# Recognising a leucine on a TrfB domain-containing protein

A leucine near the start of a helix lies at the centre of this binding site, flanked by polar and acidic side chains. It belongs to a TrfB transcriptional repressor protein domain-containing protein from Gammaproteobacteria, and the binder is an antibody Fv.

Target sequence: MNVHPQSFAKAVRAVKPSQEIKDRAYQVLVEGTPTLDVFQRDAPNAEKEYRVLVDLFKHAVAPTEQPMFTQLQLVSITTEFRFIKYWVFMALSLVLVDGYTMSQVGRLLGMSRQQVNIGVTKAKEKALFLGILEDAPDLETITVQIPKAIAKQVKDYEHEFASAAVKEGAQKRPVFAVLNNDDADRVEKFIDELQSIRQADG

Starting design: VH: EVQLVQSGAEVKKPGESLKISCKGSGYDFTKSVIGWVRQMPGKGLEWMGFIIPRSGYTNYAPSFQGQVTISADKSISTAYLQWSSLKASDTAMYYCARIDLKSTSNALDSWGQGTLVTVSS VL: DIQMTQSPSSLSASVGDRVTITCRASQSIRNQLAWYQQKPGKAPKLLIYAASSLQSGVPSRFSGSGSGTDFTLTISSLQPEDFATYYCQQNYGLPFTFGQGTKVEIK

Backbone model:
């Protein structure tokens, strides 16, 4: 991340960080030092320090994309997550509420673009389920019934199945999931393969 | 026709507890947010915080954190605002209001009629 | 917190007058600004959302404009039922915050 020193100085005047955090943020934002070399995520004050870093970034760098959700909508979406790390929530807010690119946010928070995208996709899935998002052309909802014998494998992909519920037993149950197109294709291909095995065993 | 109907006016003494209610109808209560707004006598509107009834998640404005409790019973489409120990300074009109999560505006698009709480010795 | 400063705090006007009320945010709130009308003894009523969008059932003499930090509510021709207190509210960042209100009175 190569923020211009004048943009950084303006951000410092607005945010008024401590000198320690200012010096560390300068390394990340101006000098391009990897964030995890300078800011640890697991330290007791880490979340507070990351918030200051994010505030400095937001004052120094304008977003280039359109916001998808309001802050309240994002809060509502993320209450549907079982657990969310604070840096993942910050990433979602920067991308979906503020309109920064996934690459910028990944670099800022020490996450890969793919890690950011996983969170963004899950948020869109929950938004569709909640009725907040009505048109999600990169997502497809499918309903399948699966045998108990493969239910554990389906559950192991729980991050790819937004509201899927798979119960054990002799009975088959509907599974509702919101998947991106690639994952939907994989699931459908897998189901077709299982059905083919059953017919062949006749 | 969205409606929010609040419980009736209350006259209390300092130190007493109180729980007031806000019942929603005409919409899916679990797909909205209920906010609470205080108006002290002769004063303006103050945002207190909100609840997401579906999840039970609450958020409070800093000056109200630890001062009140917001809750909901989604089975009867009702949100609550409660005090464990009222103070004279809690004398005010209290409104509930709805935010439709499908809207990107976050506006308080439907309001309850208000509950007047009077706390005096 | 995002502070909202409303101006004027009160004004006197006659029926038929054009009335303008302003609201300034302490930081950019994009278009996340609502206007409410409150008559004595009544709950507030939403007039304008998203800075400029008119709520259903609100007369077209009400309009909102602005983005970023500076916003305006305009009543093009004041009617007798418009004498009330008007509040702006930012709903961009938590906690949401209201302006202090503008009382519109009969001259």
């Amino acid at each position: 991340m190569n923020v211009h020193p004048q943009s950084f100085a303006k951000a410092v005047r607005a945010v008024k960080p401590s000198q320690e955090i200012k010096d560390r943020a300068y390394q990340v934002l101006v000098e391009g030092t990897p964030t995890l070399d300078v800011f640890q995520r697991d330290a007791p004050n880490a979340e507070k320090e990351y918030r200051v870093l994010v505030d400095l970034f937001k004052h120094a760098v304008a977003p280039t994309e359109q916001p998808m959700f309001t802050q309240l909508q994002l809060v509502s979406i993320t209450t549907e997550f079982r657990f969310i790390k604070y840096w993942v929530f910050m990433a979602l807010s920067l991308v979906l509420v503020d309109g920064y690119t996934m690459s910028q946010v990944g670099r800022l928070l020490g996450m890969s673009r793919q890690q950011v995208n996983i969170g963004v996709t899950k948020a869109k899935e929950k938004a569709l389920f909640l009725g907040i998002l009505e048109d999600a052309p990169d997502l497809e909802t499918i309903t399948v019934q699966i045998p108990k014998a493969i239910a554990k494998q389906v559950k192991d992909y729980e991050h790819e199945f937004a509201s899927a519920a798979v119960k054990e037993g002799a009975q088959k149950r509907p599974v509702f999931a919101v998947l991106n197109n690639d994952d939907a294709d994989r699931v459908e291909k897998f189901i077709d393969e299982l059905q083919s095995i059953r017919q062949a065993d006749g | 026709e969205v409606q929010l109907v609040q419980s009736g006016a209350e006259v209390k003494k300092p130190g007493e507890s109180l729980k007031i209610s806000c019942k929603g109808s005409g919409y899916d209560f679990t797909k909205s947010v209920i906010g609470w707004v205080r108006q002290m006598p002769g004063k303006g509107l103050e945002w207190m915080g909100f609840i997401i009834p579906r999840s039970g998640y609450t958020n409070y404005a800093p000056s109200f954190q630890g001062q009140v409790t917001i809750s909901a019973d989604k089975s009867i489409s009702t949100a609550y605002l409660q005090w464990s120990s009222l103070k004279a300074s809690d004398t005010a009109m209290y409104y509930c209001a709805r935010i439709d999560l499908k809207s990107t505006s976050n506006a308080l698009d439907s309001w309850g009629q208000g509950t007047l709480v009077t706390v005096s010795s | 917190d995002i502070q909202m400063t409303q101006s004027p705090s009160s004004l006197s006007a006659s029926v038929g007058d054009r009335v303008t009320i302003t609201c300034r945010a302490s930081q950019s709130i994009r278009n996340q600004l609502a206007w409410y009308q409150q008559k004595p003894g009544k709950a507030p009523k939403l007039l304008i959302y998203a800075a400029s969008s008119l709520q259903s059932g609100v007369p077209s003499r009400f309009s909102g404009s602005g983005s970023g930090t500076d916003f305006t509510l305009t009543i093009s021709s004041l009617q007798p039922e418009d004498f009330a207190t008007y509040y702006c509210q930012q709903n961009y960042g938590l906690p949401f915050t209201f302006g202090q209100g503008t009382k519109v009175e009969i001259k």

All structures and outcomes here are computational predictions, and none has been confirmed by experiment. Binder residues are labelled heavy or light, and the rest belong to the target. Numbering is sequential along each chain.

At the start, target Leu72 is surrounded by heavy Val33, Phe50, Ile99 and Asn106 and by light Phe96. Heavy CDR2 follows the target helix from Val75 to Glu80, while light CDR1 reaches Val97 and Asp98.

## 1. Light Q32R

Light Q32R probably makes no difference to predicted binding. Glutamine and arginine at this CDR1 position both merely graze target Thr70, so the added charge finds no partner. Nearby, light Arg30 gains contact with Pro63 but loses its hydrogen bond to the Val97 backbone. The starting design is retained.

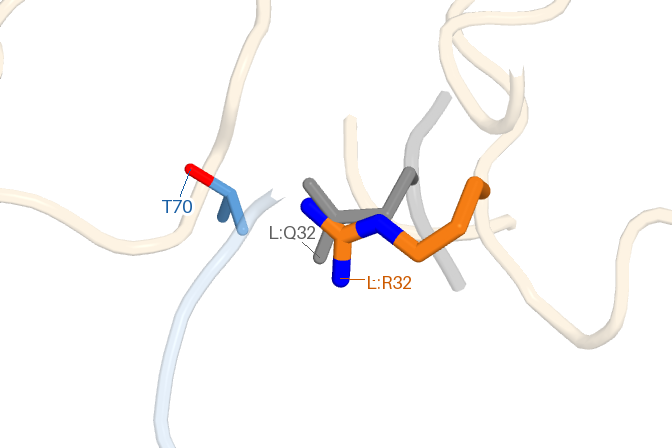
Light Q32R beside target Thr70, with the old side chain in gray, the new one in orange and the target in blue. Only one of the repeated predictions is pictured each time, with dashes for its possible hydrogen bonds; the text goes by what most predictions agree on, which may be fewer bonds.

## 2. Heavy I52S

Under heavy I52S, the interface is predicted to become weaker. The CDR2 isoleucine rests against target Val75 and Ser76, whereas the small, polar serine makes no lasting contact. The lost nonpolar cover seems to outweigh a new hydrogen bond from light Tyr92 to Asp98. Isoleucine stays.

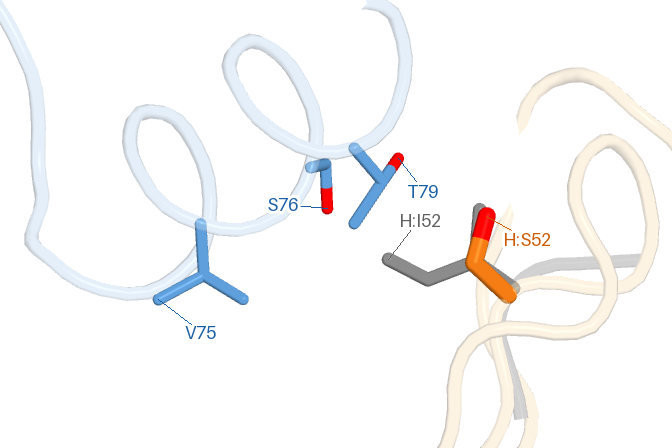
Heavy I52S with target Val75, Ser76 and Thr79.

## 3. Heavy S103H and T104Q, light R30W and Y92T

Following heavy S103H and T104Q with light R30W and Y92T, the binder is expected to bind far more weakly. Beforehand, the heavy Ser103 backbone bonds to target Gln73 and light Arg30 bonds to the backbones of Val97 and Asp98, while the other two positions only skim the surface. The variant cannot be placed reliably on the target, so no contact explains the loss. All four substitutions are dropped.

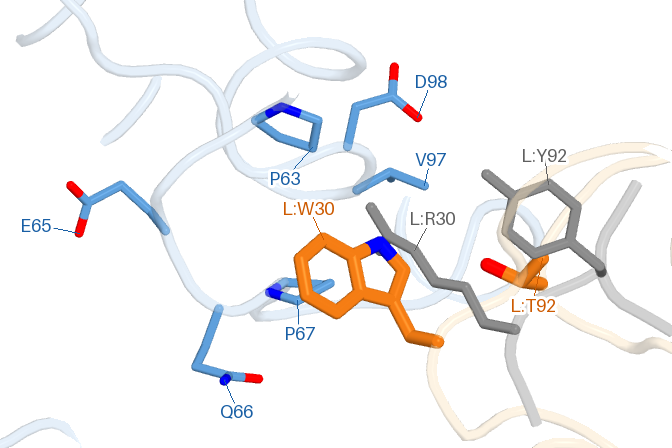
Light R30W and Y92T near target Pro63, Glu65, Pro67, Val97 and Asp98.

## 4. Heavy T104A

Heavy T104A probably improves binding, as modelled. Threonine and alanine at this CDR3 position both sit at the margin of target Thr70 and Gln73, and the contacts do not explain the gain. The variant becomes the best design so far.

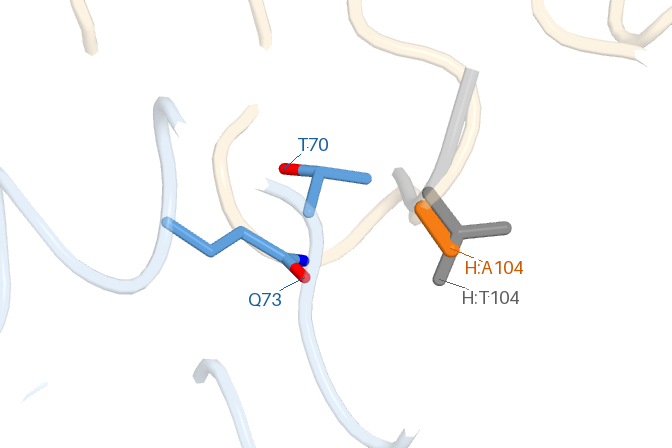
Heavy T104A with target Thr70 and Gln73.

## 5. Heavy N106D

Under heavy N106D, the interface is predicted to become stronger. The CDR3 aspartate keeps asparagine's hydrogen bond to target Thr70 and its packing against Thr70 and Leu72, and adds bonds to the backbones of Gln71 and Leu72.

These two residues begin a helix, where backbone NH groups lack their usual partners. A negatively charged carboxylate complements such a site, which plausibly accounts for the gain. The substitution is carried forward.

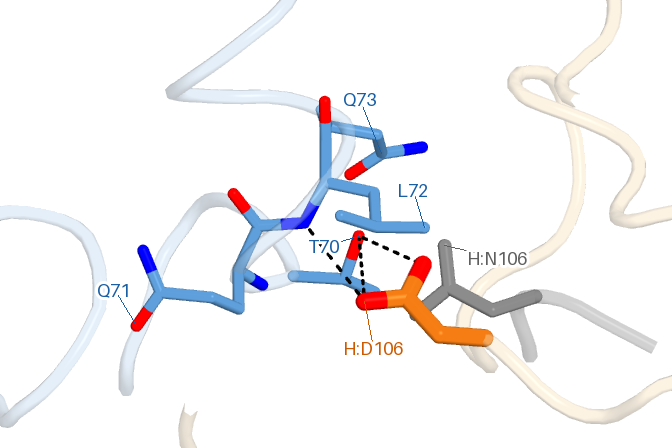
Heavy N106D with target Thr70, Gln71, Leu72 and Gln73.

## 6. Heavy S55A and A104P, light R30I and Q32R

Following heavy S55A and A104P with light R30I and Q32R, the binder is expected to bind more strongly. Heavy Ala55 lies against target Thr79 where serine made a hydrogen bond, and neighbouring heavy Arg54 now bonds to Thr79 and Ser76. Heavy Pro104, like alanine, only brushes Thr70.

Light Ile30 rests on Asp98, giving up arginine's contact with Pro67 and its bonds to the Glu65 and Asp98 backbones. Light Arg32 now bonds to the backbones of Phe69 and Val97, whose carbonyls suit its guanidinium group. It lacks these bonds in variant 1, so its role may depend on its neighbours. No single substitution can be credited, and all four are kept.

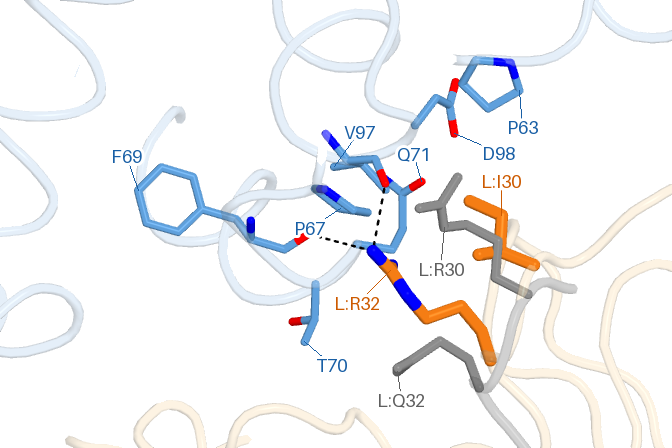
Light R30I and Q32R with target Pro67, Phe69, Thr70, Val97 and Asp98.

## 7. Light L94A

Light L94A probably leaves predicted binding unchanged. The CDR3 leucine covers target Gln71 and Leu72, while alanine instead bonds to Gln71 through its own backbone. Heavy Lys31 also gains a bond to the Leu130 backbone, and these additions may offset the lost packing. Leucine is retained.

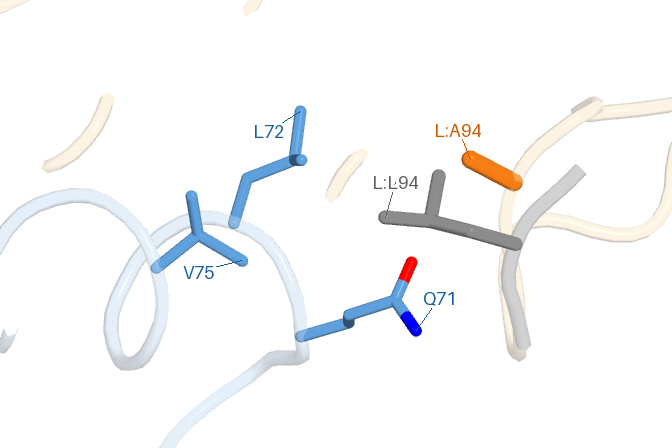
Light L94A with target Gln71, Leu72 and Val75.

## 8. Heavy K102R

Under heavy K102R, the modelled interface becomes neither stronger nor weaker. The CDR3 lysine forms a salt bridge with target Glu134, whereas arginine only grazes Gln73 and Gly131. Either this charge pair on a target loop contributes little, or gains elsewhere, such as a bond from heavy Lys31 to Leu130, compensate. Lysine stays.

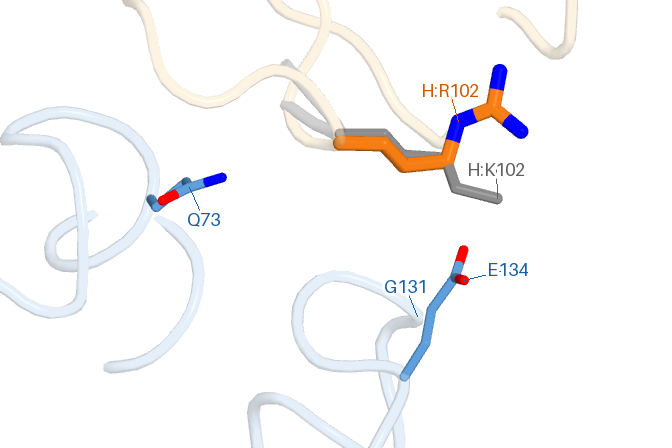
Heavy K102R with target Gln73, Gly131 and Glu134.

## 9. Heavy P104T

Following heavy P104T, the binder is predicted to bind about as strongly as before. Both residues scarcely reach target Thr70. Replacing threonine helps in variant 4, yet restoring it here has no clear cost, a difference the contacts leave unexplained. Proline remains.

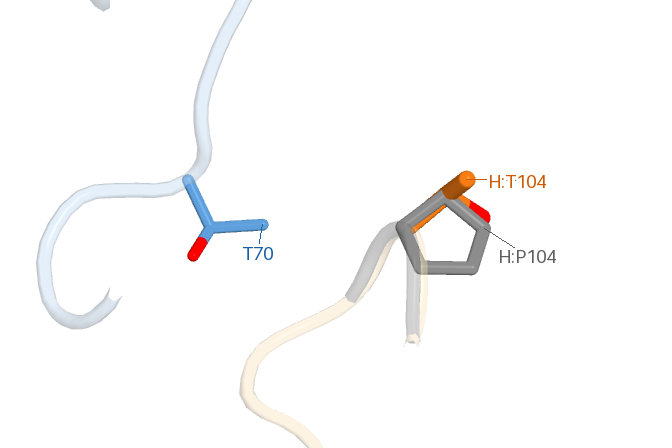
Heavy P104T beside target Thr70.

## 10. Heavy R54Y

Heavy R54Y probably impairs binding, by prediction. The CDR2 arginine forms a salt bridge with target Glu80 and hydrogen bonds to the Ser76 and Thr79 side chains. Tyrosine preserves only the bond to the Ser76 backbone and the contact with Leu130. A neutral ring with one hydroxyl apparently cannot replace a charged group with several donors, and arginine is kept.

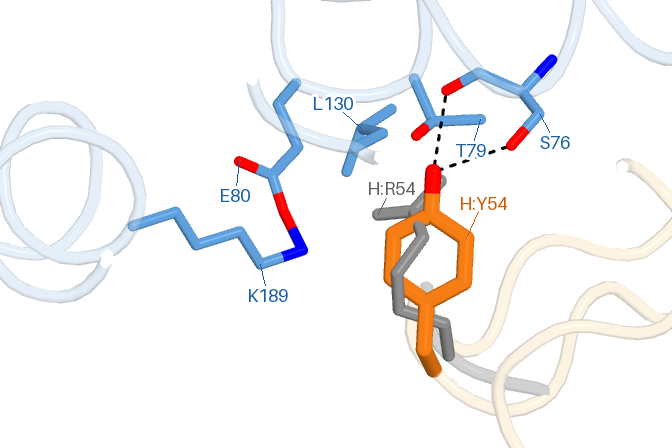
Heavy R54Y with target Ser76, Thr79, Glu80 and Leu130.

## 11. Light Y92H

Under light Y92H, the interface is expected to hold about the same strength. The CDR3 tyrosine bonds to target Lys58 and Asp98 and leans against the latter. Histidine retains just the Asp98 bond, while light Arg32 gains contact with Val97. A polar ring that reaches Asp98 may therefore suffice. Tyrosine stays.

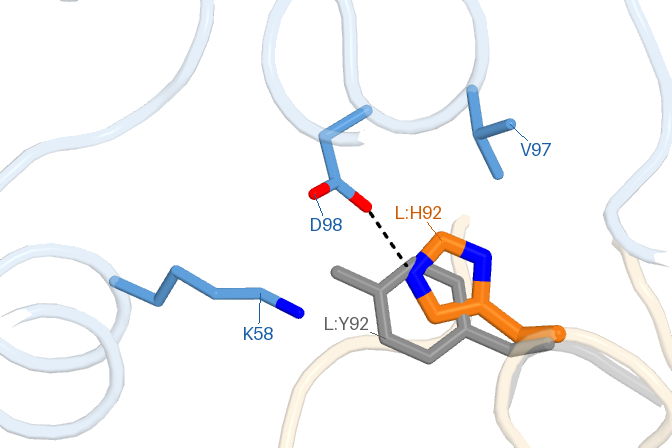
Light Y92H with target Lys58, Val97 and Asp98.

## 12. Heavy K31R, V33I, F50A and I52F

Following heavy K31R, V33I, F50A and I52F, predicted binding is far weaker. In heavy CDR1, Arg31 gains a bond to the target Leu130 backbone and Ile33 maintains contact with target Leu72. However, heavy Ala50 no longer reaches Leu72, heavy Phe52 meets Ser76 but loses Val75, and heavy Arg54 loses its bonds to Ser76 and Thr79.

Removing one ring and adding another may unseat CDR2 from the helix, although the individual effects cannot be separated. The variant is discarded.

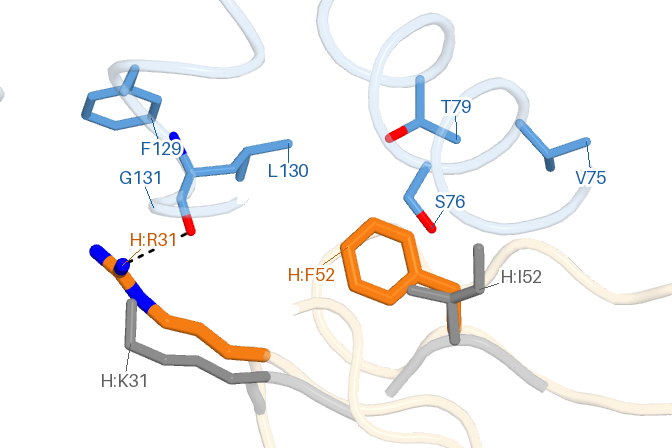
Heavy I52F and K31R with target Val75, Ser76, Thr79, Phe129 and Leu130.

## 13. Heavy F50L and L101Y, light N91D and Y92L

Heavy F50L and L101Y with light N91D and Y92L probably impair modelled binding severely. Heavy Leu50 still meets target Leu72. Heavy Tyr101 keeps its backbone bond to Gln73 and contact with Ser76, but trades packing against Leu72 and Gln73 for Ile132.

Light Asp91 loses a marginal contact with Gln71, and nonpolar light Leu92 cannot make tyrosine's bonds to Lys58 and Asp98. Both the thinner enclosure of Leu72 and the missing bonds could contribute. None of the substitutions is kept.

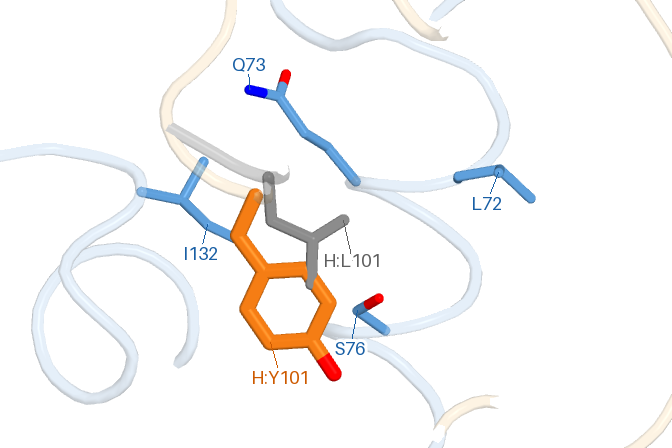
Heavy L101Y with target Leu72, Gln73, Ser76 and Ile132.

## 14. Heavy F50I, L101H, S103N and S105Q

Under heavy F50I, L101H, S103N and S105Q, the interface is predicted to become far weaker. Heavy Ile50 hardly reaches target Leu72, and heavy His101 leaves it while gaining a bond to Ser76 and contact with Ile132. Heavy Asn103 loses the backbone bond to Gln73, and heavy Gln105 a faint contact with Thr70.

Heavy Asp106, though unchanged, also loses its bonds to the Gln71 and Leu72 backbones. Together, the substitutions appear to loosen the hold on the first turn of the helix. The best design so far stands.

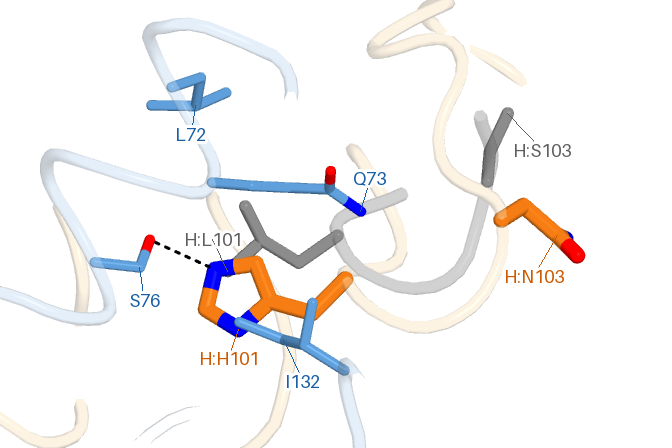
Heavy L101H and S103N with target Leu72, Gln73, Ser76 and Ile132.

## 15. Heavy V33G and L101I, light Y92L and G93L

Following heavy V33G and L101I with light Y92L and G93L, the binder is expected to bind far more weakly. Heavy Gly33 has no side chain to lay against target Leu72, and heavy Ile101 shifts its packing from Leu72 and Gln73 to Ile132. Heavy Ile52 also parts from Val75 and Ser76.

Light Leu92 again forfeits the bonds to Lys58 and Asp98, while light Leu93, like glycine, only skirts Gln71. The loss cannot be assigned to one substitution, and the variant is set aside.

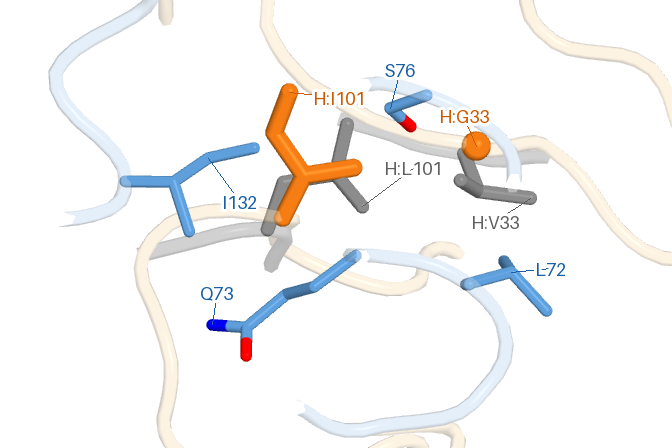
Heavy L101I and V33G with target Leu72, Gln73, Ser76 and Ile132.

## What the target asks of a binder

The best design overall is variant 6, which is predicted to bind far better than the start. It carries heavy S55A, T104P and N106D with light R30I and Q32R.

Final design: VH: EVQLVQSGAEVKKPGESLKISCKGSGYDFTKSVIGWVRQMPGKGLEWMGFIIPRAGYTNYAPSFQGQVTISADKSISTAYLQWSSLKASDTAMYYCARIDLKSPSDALDSWGQGTLVTVSS VL: DIQMTQSPSSLSASVGDRVTITCRASQSIINRLAWYQQKPGKAPKLLIYAASSLQSGVPSRFSGSGSGTDFTLTISSLQPEDFATYYCQQNYGLPFTFGQGTKVEIK

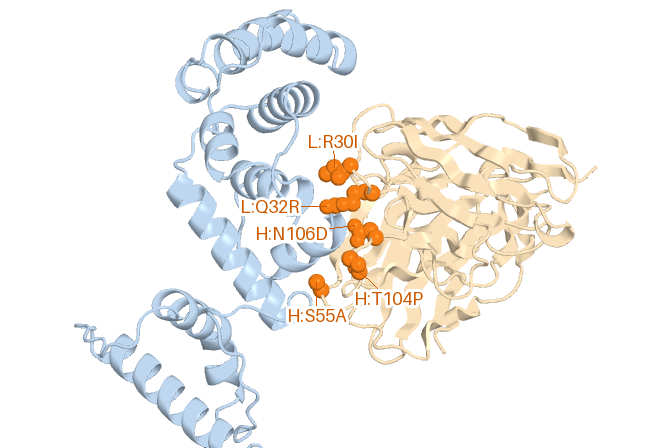
The final complex, with the target in pale blue, the binder in pale orange and side chains that differ from the start as orange spheres.

The predictions favor a hydrophobic enclosure for target Leu72, built from heavy Val33, Phe50, Ile99 and Leu101 and light Phe96. Along the same helix, they favor a carboxylate at heavy 106 for the first turn, a substantial aliphatic side chain at heavy 52 against Val75 and Ser76, and arginine at heavy 54 for Ser76, Thr79 and Glu80. These three preferences have the clearest support, because each rests on a single substitution.

More tentatively, they favor a hydrogen-bonding ring at light 92 facing Asp98, and light Arg32 in company with light Ile30 and heavy Ala55. Light 94, heavy 102 and heavy 104 tolerate the replacements tried in the final design.

The predictions argue against a small polar residue at heavy 52 and against exchanging heavy Arg54 for a neutral ring. They also discourage remodelling the enclosure of Leu72: every combination that alters heavy 33, 50 or 101 fares far worse, although none of these positions is tested alone.